# A minibinder on the strands and short helices of CheW

The binder covered a patch of strands and short helical segments on the chemotaxis protein CheW from Rhodoblastus sp., where nonpolar side chains lay among exposed backbone groups and charged residues. All binding effects and structures described here came from computer prediction, not laboratory measurement.

Target sequence: MSFEPSRMSSEAPRAAANALDGYFSIKVADDVFGLPVTRVQTIFRIGPVTRAPGGPRDIVGLVNLRGKIVTAVSLRRRLGLKAEGDGPGSLAIGIEHAGEAFALLVDEIGDVLSLAPDTTVAPPPHIARGRAKFAAAYHRVAGTLMPLLNIDAVFDFTEDR

Starting 83-residue minibinder: MKKYFKKFSSDDDKFFEELAEILEKHPDFNKDAAIFIFKLSQKFLAQNPPTKEEFKELKKLVEKSLKNDGDPTEIIKFLKKLQ

Co-folded model of the target and the binder:
Amino acid sequence: MSFEPSRMSSEAPRAAANALDGYFSIKVADDVFGLPVTRVQTIFRIGPVTRAPGGPRDIVGLVNLRGKIVTAVSLRRRLGLKAEGDGPGSLAIGIEHAGEAFALLVDEIGDVLSLAPDTTVAPPPHIARGRAKFAAAYHRVAGTLMPLLNIDAVFDFTEDR
Amino acid sequence: MKKYFKKFSSDDDKFFEELAEILEKHPDFNKDAAIFIFKLSQKFLAQNPPTKEEFKELKKLVEKSLKNDGDPTEIIKFLKKLQ
Repeated sequence: MSFEPSRMSSEAPRAAANALDGYFSIKVADDVFGLPVTRVQTIFRIGPVTRAPGGPRDIVGLVNLRGKIVTAVSLRRRLGLKAEGDGPGSLAIGIEHAGEAFALLVDEIGDVLSLAPDTTVAPPPHIARGRAKFAAAYHRVAGTLMPLLNIDAVFDFTEDR
Repeated sequence: MKKYFKKFSSDDDKFFEELAEILEKHPDFNKDAAIFIFKLSQKFLAQNPPTKEEFKELKKLVEKSLKNDGDPTEIIKFLKKLQ
């Protein structure tokens, strides 16, 4: 009988080895962030952008996501970087925040990562001040430091004016 | 199409081959979501080889997700349950 399932080599599942409790990498300029896979609604290329009157600079405008109009936010602009890659064809991640869907514009998406709790490190002492709020935690991944994106901070515009 | 996916076992190869066929029939299909979904599935399959029944269910969920604008939520729930 084929009872010997794919798990015969292991006595019990190990949560620390579960990639799906983890993150995937995103790239913005030279910065790489971890983004929780559970926060992704979809990944798509934006179409025409309708300008949002009077909104924060980091809001590029409104875009169509599967027939819904959603706010497009540039992660480059949020990080204080030069505004690039925010027109039609730009890569975006559909993310829900506070009951509202957003399109988060990024330069690239990378691979799915499994981040064990023991890879967490203290915040580096030399973080640019305007960027510290956009990192929820830091992990050492393959000898490199990777911040985890603070999604709530990214979409919190109450202090931006 | 095949340049976006790595070669795996024969069952994994069949899974990715069926996705490629769906994408070829629907060239305006959301490729970026499909790539993300297959990277998720790839990572899981490398760590936790599925049974035939689990593989069939995963295929159904992937097809459903791709037809529902690439929403990965049900796929993620299913993969977590298998662990």

The binder's helix 2 lay across target F24, V37, V40, I43 and V112, between salt bridges to target R45 and D111. Helix 4 met target L20, D21, V37 and T38, and the loop before it reached target T42 and R66.

## The faces of helices 2 and 4

The first design combined A33R+L40M in helix 2. A33 had grazed target T42 and I43, while L40 rested on target V37 and V112. Carrying these substitutions, the binder was predicted to interact far more weakly than the starting design, and it could not be placed reliably. Arginine may have crowded a spot suited to alanine, or flexible methionine may have fitted the valines less well.

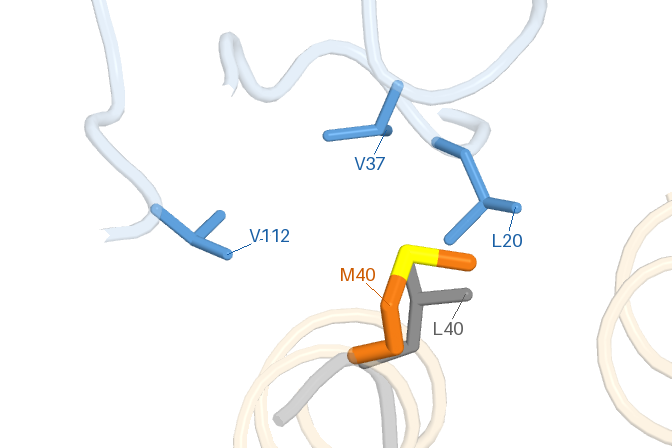
L40M is shown near target L20, V37 and V112, with the old side chain gray, the new one orange and target residues blue. Each close-up shows one of several predicted models, with close polar atoms joined by dashes; the text goes by what most predictions agree on, which may be fewer bonds.

Next came K39T+K80I+L82W. In helix 2, K39 had hydrogen-bonded to the backbone of target G110 and paired with target D111. In helix 4, K80 had paired with target D21, and L82 had no lasting contact. The variant showed much poorer predicted binding and no dependable placement. Neither lysine's replacement could form a salt bridge, a plausible cost.

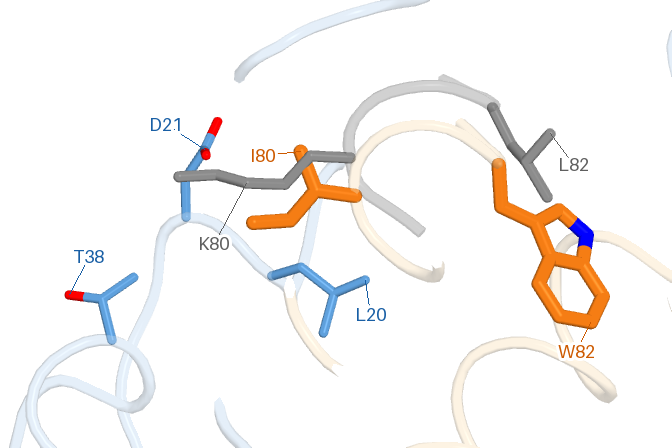
K80I and L82W are overlaid on the earlier design's pose, near target L20, D21 and T38.

D11S+K39F+K43F changed a loop residue without steady target contact, the same K39, and K43, which lay against target A19 and V112. Grafting them onto the starting design loosened its predicted grip and left its position uncertain. Phenylalanine could supply neither the charge nor the hydrogen bond of K39, though the other substitutions may have contributed.

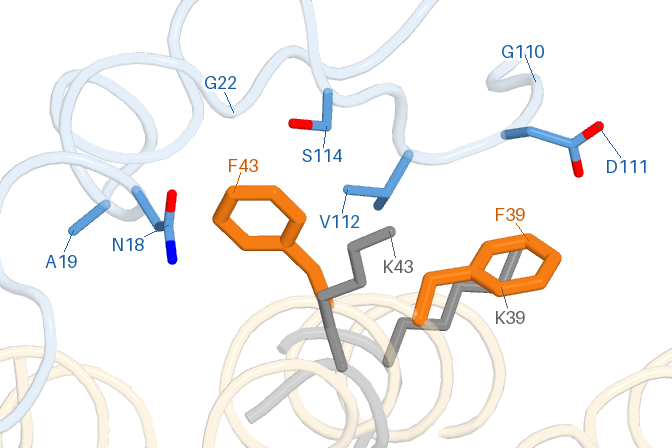
K43F and K39F are shown near target A19, G110, D111 and V112.

## The loop before helix 4 and the interface rim

In F44L+D69S+L79H, both F44 (helix 2) and L79 (helix 4) had touched target L20. Loop residue D69 had made a backbone hydrogen bond to target T42 and a salt bridge to target R66. Relative to the starting design, this one was predicted to bind about the same, and it was not kept. L44 and H79 lost steady contact, while S69 kept the hydrogen bond and still touched R66. The L20 contacts and that salt bridge therefore seemed dispensable here.

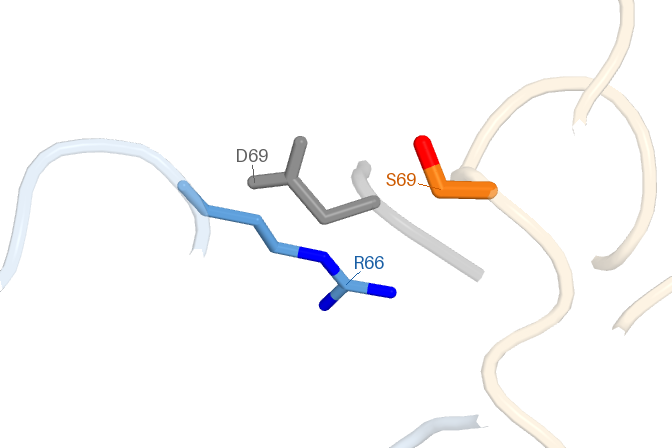
D69S is shown beside target R66.

K39F+N68P+D69R replaced the lysine at target G110 and D111, a loop asparagine that brushed target R66, and the aspartate paired with that arginine. With these, the modelled interaction was far weaker than the starting design's, and no trustworthy arrangement emerged. Besides the loss of K39, R69 may have repelled R66, and proline may have bent the loop unfavorably.

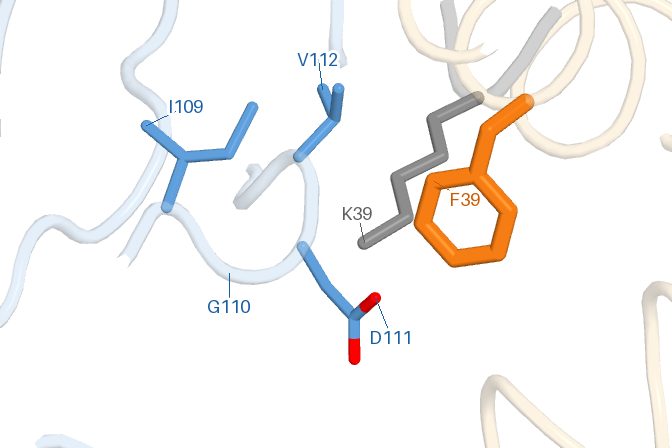
K39F is overlaid on the earlier design's pose, near target I109, G110, D111 and V112.

D32E+Q42K+Q47K followed. D32, in helix 2, had touched target I43 and L91 and paired with target R45. Q42 had no regular partner, and loop residue Q47 skimmed target A17, N18 and A19. This variant showed much better predicted binding and became the best design so far. E32 kept the old contacts and also packed against target F44 and R45, while neither lysine held a contact. Glutamate's extra reach may have helped, as may the added positive charge, but the effects were not separated.

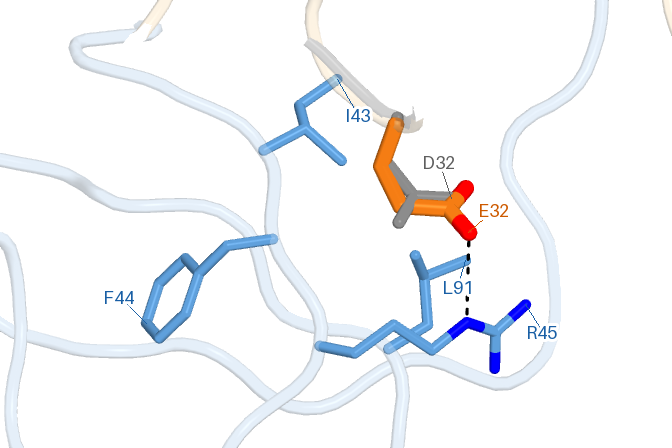
D32E is shown with target I43, F44, R45 and L91.

## The nonpolar center and its borders

In N48E+I76F+L79I, only I76 had a steady contact by this stage, from helix 4 onto target V37 and T38. Grafting the substitutions onto the best design so far greatly loosened its computed grip, leaving no reliable placement. A rigid aromatic ring may have fitted poorly where isoleucine had sat.

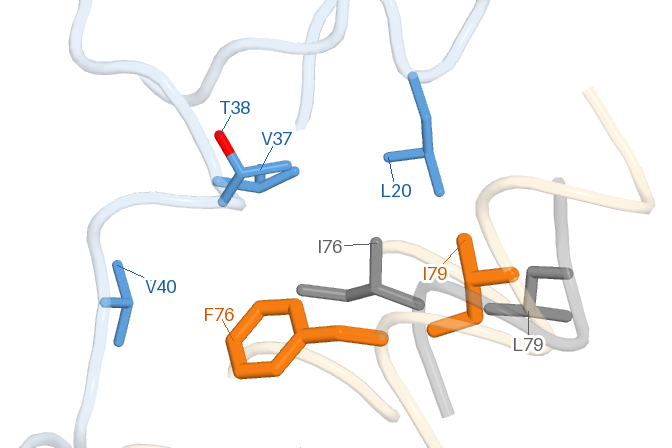
I76F and L79I are overlaid on the earlier design's pose, near target L20, V37, T38 and V40.

F36M+N48G+I76T changed that isoleucine, the non-contacting loop residue N48, and F36, which reached from helix 2 to target F24, V37, V40 and I43. Relative to the best design so far, it was predicted to bind far worse, with its position unresolved. Exchanging a ring for a flexible chain and isoleucine for a smaller, polar residue probably thinned the nonpolar packing.

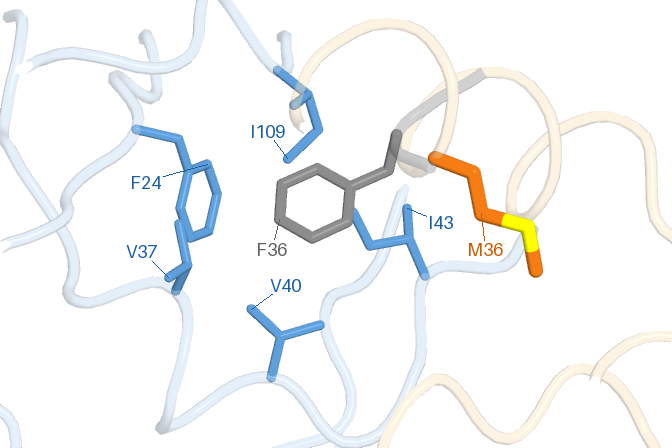
F36M is overlaid on the earlier design's pose, among target F24, V37, V40, I43 and I109.

F44L+Q83E altered the phenylalanine on target L20 and the terminal glutamine, which lightly touched target A16 and L20. Carrying both, the binder had a far weaker predicted interaction than the best design so far and no credible placement. F44L had been tolerated earlier in different company, and these sparse contacts did not explain the drop.

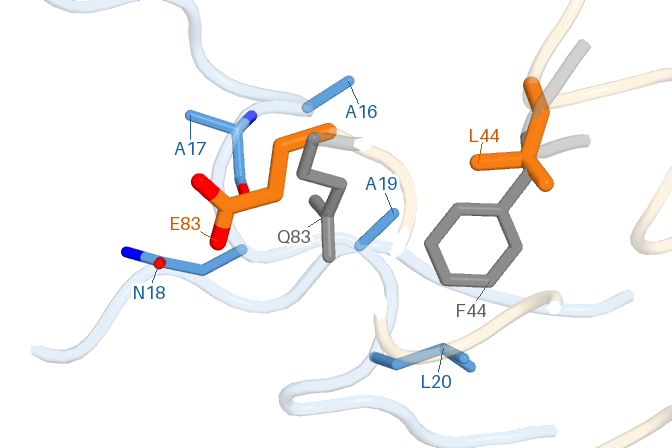
Q83E and F44L are overlaid on the earlier design's pose, near target A16, A19 and L20.

In L40Y+K47W+K80L, L40 had rested on target V37 and V112, K47 had no steady partner, and K80 now only grazed target L20. The variant showed much poorer modelled binding and could not be positioned with confidence. Like the methionine tried before, tyrosine may have matched the valines less well than leucine, though neither was tested alone.

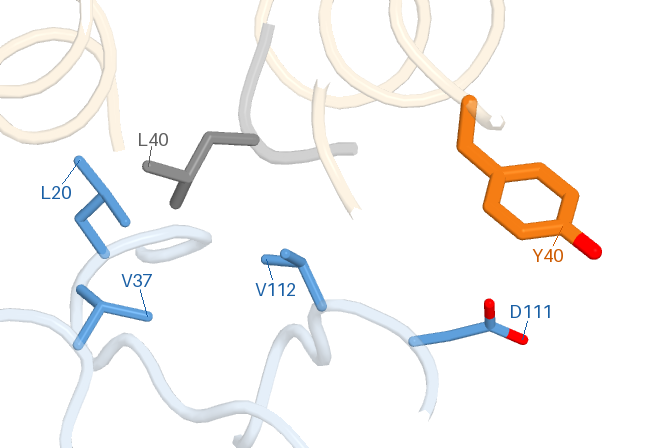
L40Y is overlaid on the earlier design's pose, near target L20, V37, D111 and V112.

## The target's backbone edges

D13N+K39P+K43F changed a non-contacting loop aspartate, the lysine bonded to the backbone of target G110, and the lysine lying on target V112 and L113. Adding them to the best design so far sharply loosened its predicted grip, and no convincing complex resulted. Proline would remove that hydrogen bond and probably distort helix 2.

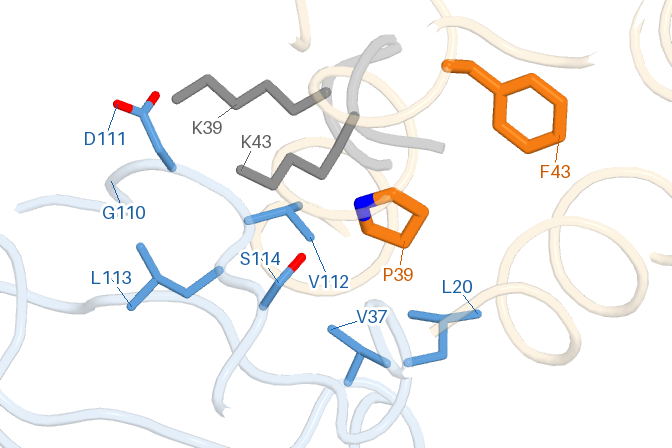
K43F and K39P are overlaid on the earlier design's pose, near target G110, D111, V112 and L113.

In D69G+P72V, D69 had made its backbone bond to target T42 and touched target R66, while P72, in helix 4, sat on target V40. Relative to the best design so far, this pair was predicted to bind better, and it was carried forward. G69 kept the T42 bond, and V72 kept V40 while adding a backbone-to-backbone hydrogen bond with target Q41. Binder G70, T73 and K80 gained contacts with target T42, Q41 and T38, respectively, although F36 left target V37. Valine has the backbone NH that proline lacks, and glycine may have let the loop settle against the strand.

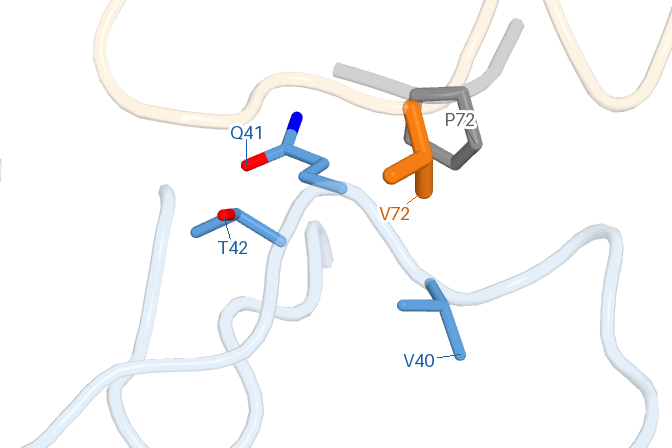
P72V is shown with target V40, Q41 and T42.

F29E+K43Y replaced a loop phenylalanine with no steady target contact and the lysine spanning target V112, L113 and S114. Carrying them, the binder formed a stronger predicted interaction and became the best design so far. E29 remained without a partner, while Y43 covered the same stretch plus target G22. Binder F36 and K39 both reached target I109, and K39 packed on target G110, though L40 lost target V112. The broad ring plausibly covered this surface better, but a contribution from E29 could not be excluded.

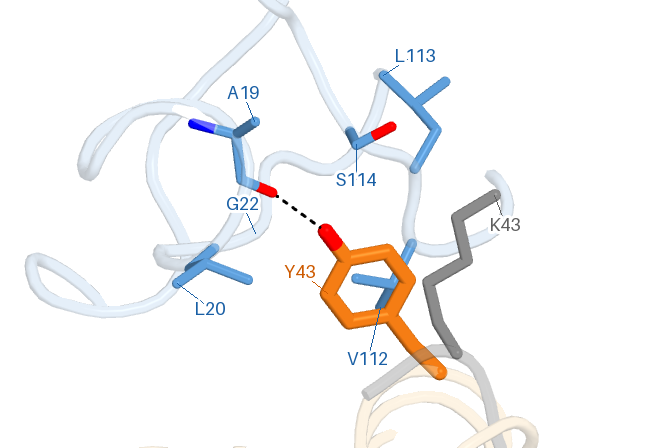
K43Y is shown with target G22, V112, L113 and S114.

## Side chains along the helices and loops

K39Y+K80P replaced two lysines. K39 had bonded to the backbone of target I109 and G110 and paired with target D111, while K80 had touched target T38 and paired with target D21. The variant showed much poorer predicted binding. Y39 lay against G110 and D111 without the polar bonds, and P80 touched only target A19. Binder E32, F36 and F44 also lost contacts, although L40 regained target V112. Packing apparently could not replace the lysines' bonds, and proline may have disturbed helix 4.

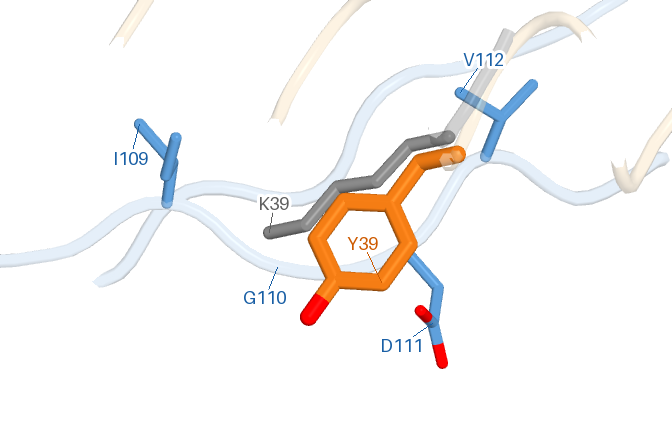
K39Y is shown with target I109, G110, D111 and V112.

In F36M+N48F+D71N, F36 had packed against target F24, V40, I43 and I109, N48 had no steady partner, and loop residue D71 had paired with target R66. Grafting these onto the best design so far loosened its modelled grip. M36 traded I109 for target T42, F48 merely brushed target L20, and N71 lost the salt bridge. Losing the ring or the charge probably outweighed gains elsewhere, such as a hydrogen bond from Y43 to target S114.

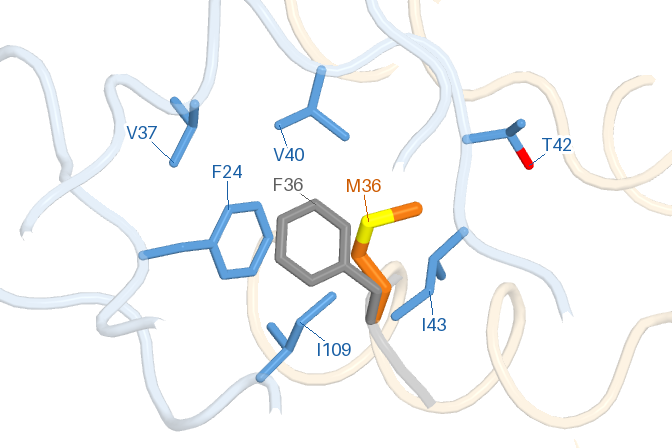
F36M is shown among target F24, V37, V40, T42, I43 and I109.

E32D+Y43F shortened the acid that paired with target R45 and removed the hydroxyl from the ring on target G22 and V112 to S114. Relative to the best design so far, predicted binding was about the same, and the pair was not kept. D32 retained the salt bridge but lost target F44, and F43 kept the tyrosine's contacts. This suggested that neither the hydroxyl nor glutamate's length was essential here, and that the earlier K43F designs had suffered from their accompanying substitutions, which included changes at K39.

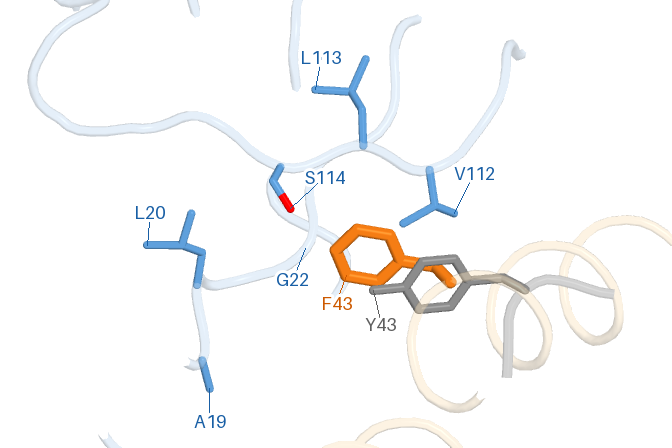
Y43F is shown with target G22, V112, L113 and S114.

## The whole interface

The best design overall carried F29E+D32E+Q42K+K43Y+Q47K+D69G+P72V. It was predicted to bind far better than the start, with a confidently modelled interface.

Final sequence: MKKYFKKFSSDDDKFFEELAEILEKHPDENKEAAIFIFKLSKYFLAKNPPTKEEFKELKKLVEKSLKNGGDVTEIIKFLKKLQ

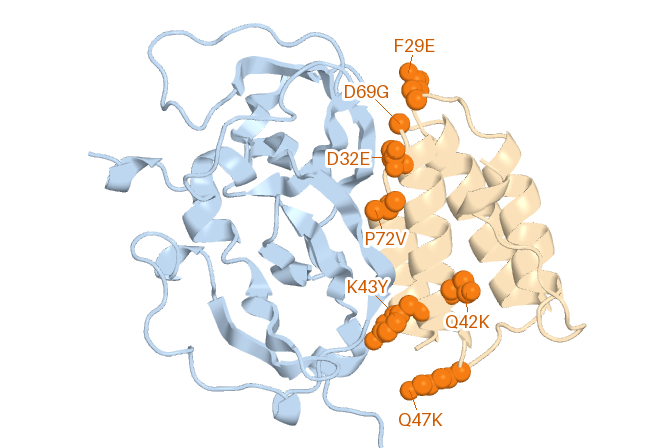
The final complex is shown with the target pale blue, the binder pale orange and side chains that differ from the start as orange spheres.

The predictions favored a nonpolar center, with binder F36 against target F24, V40, I43 and I109, L40 on target V37, and I76 on target V37 and T38. Beside it, they favored tyrosine or phenylalanine at binder position 43, over target V112 to S114. At the rim, the best design matched charges: an acid at position 32 for target R45, D71 for target R66, K39 for target D111 and the neighboring backbone, and K80 for target D21. Glycine at position 69 together with valine at 72 supported backbone bonding to target Q41 and T42.

The predictions disfavored every design that replaced binder K39, K80, F36, L40 or I76, including those that put proline into a helix, as well as the one placing arginine opposite target R66. Because substitutions always came in groups, these were recurring or plausible preferences rather than isolated effects.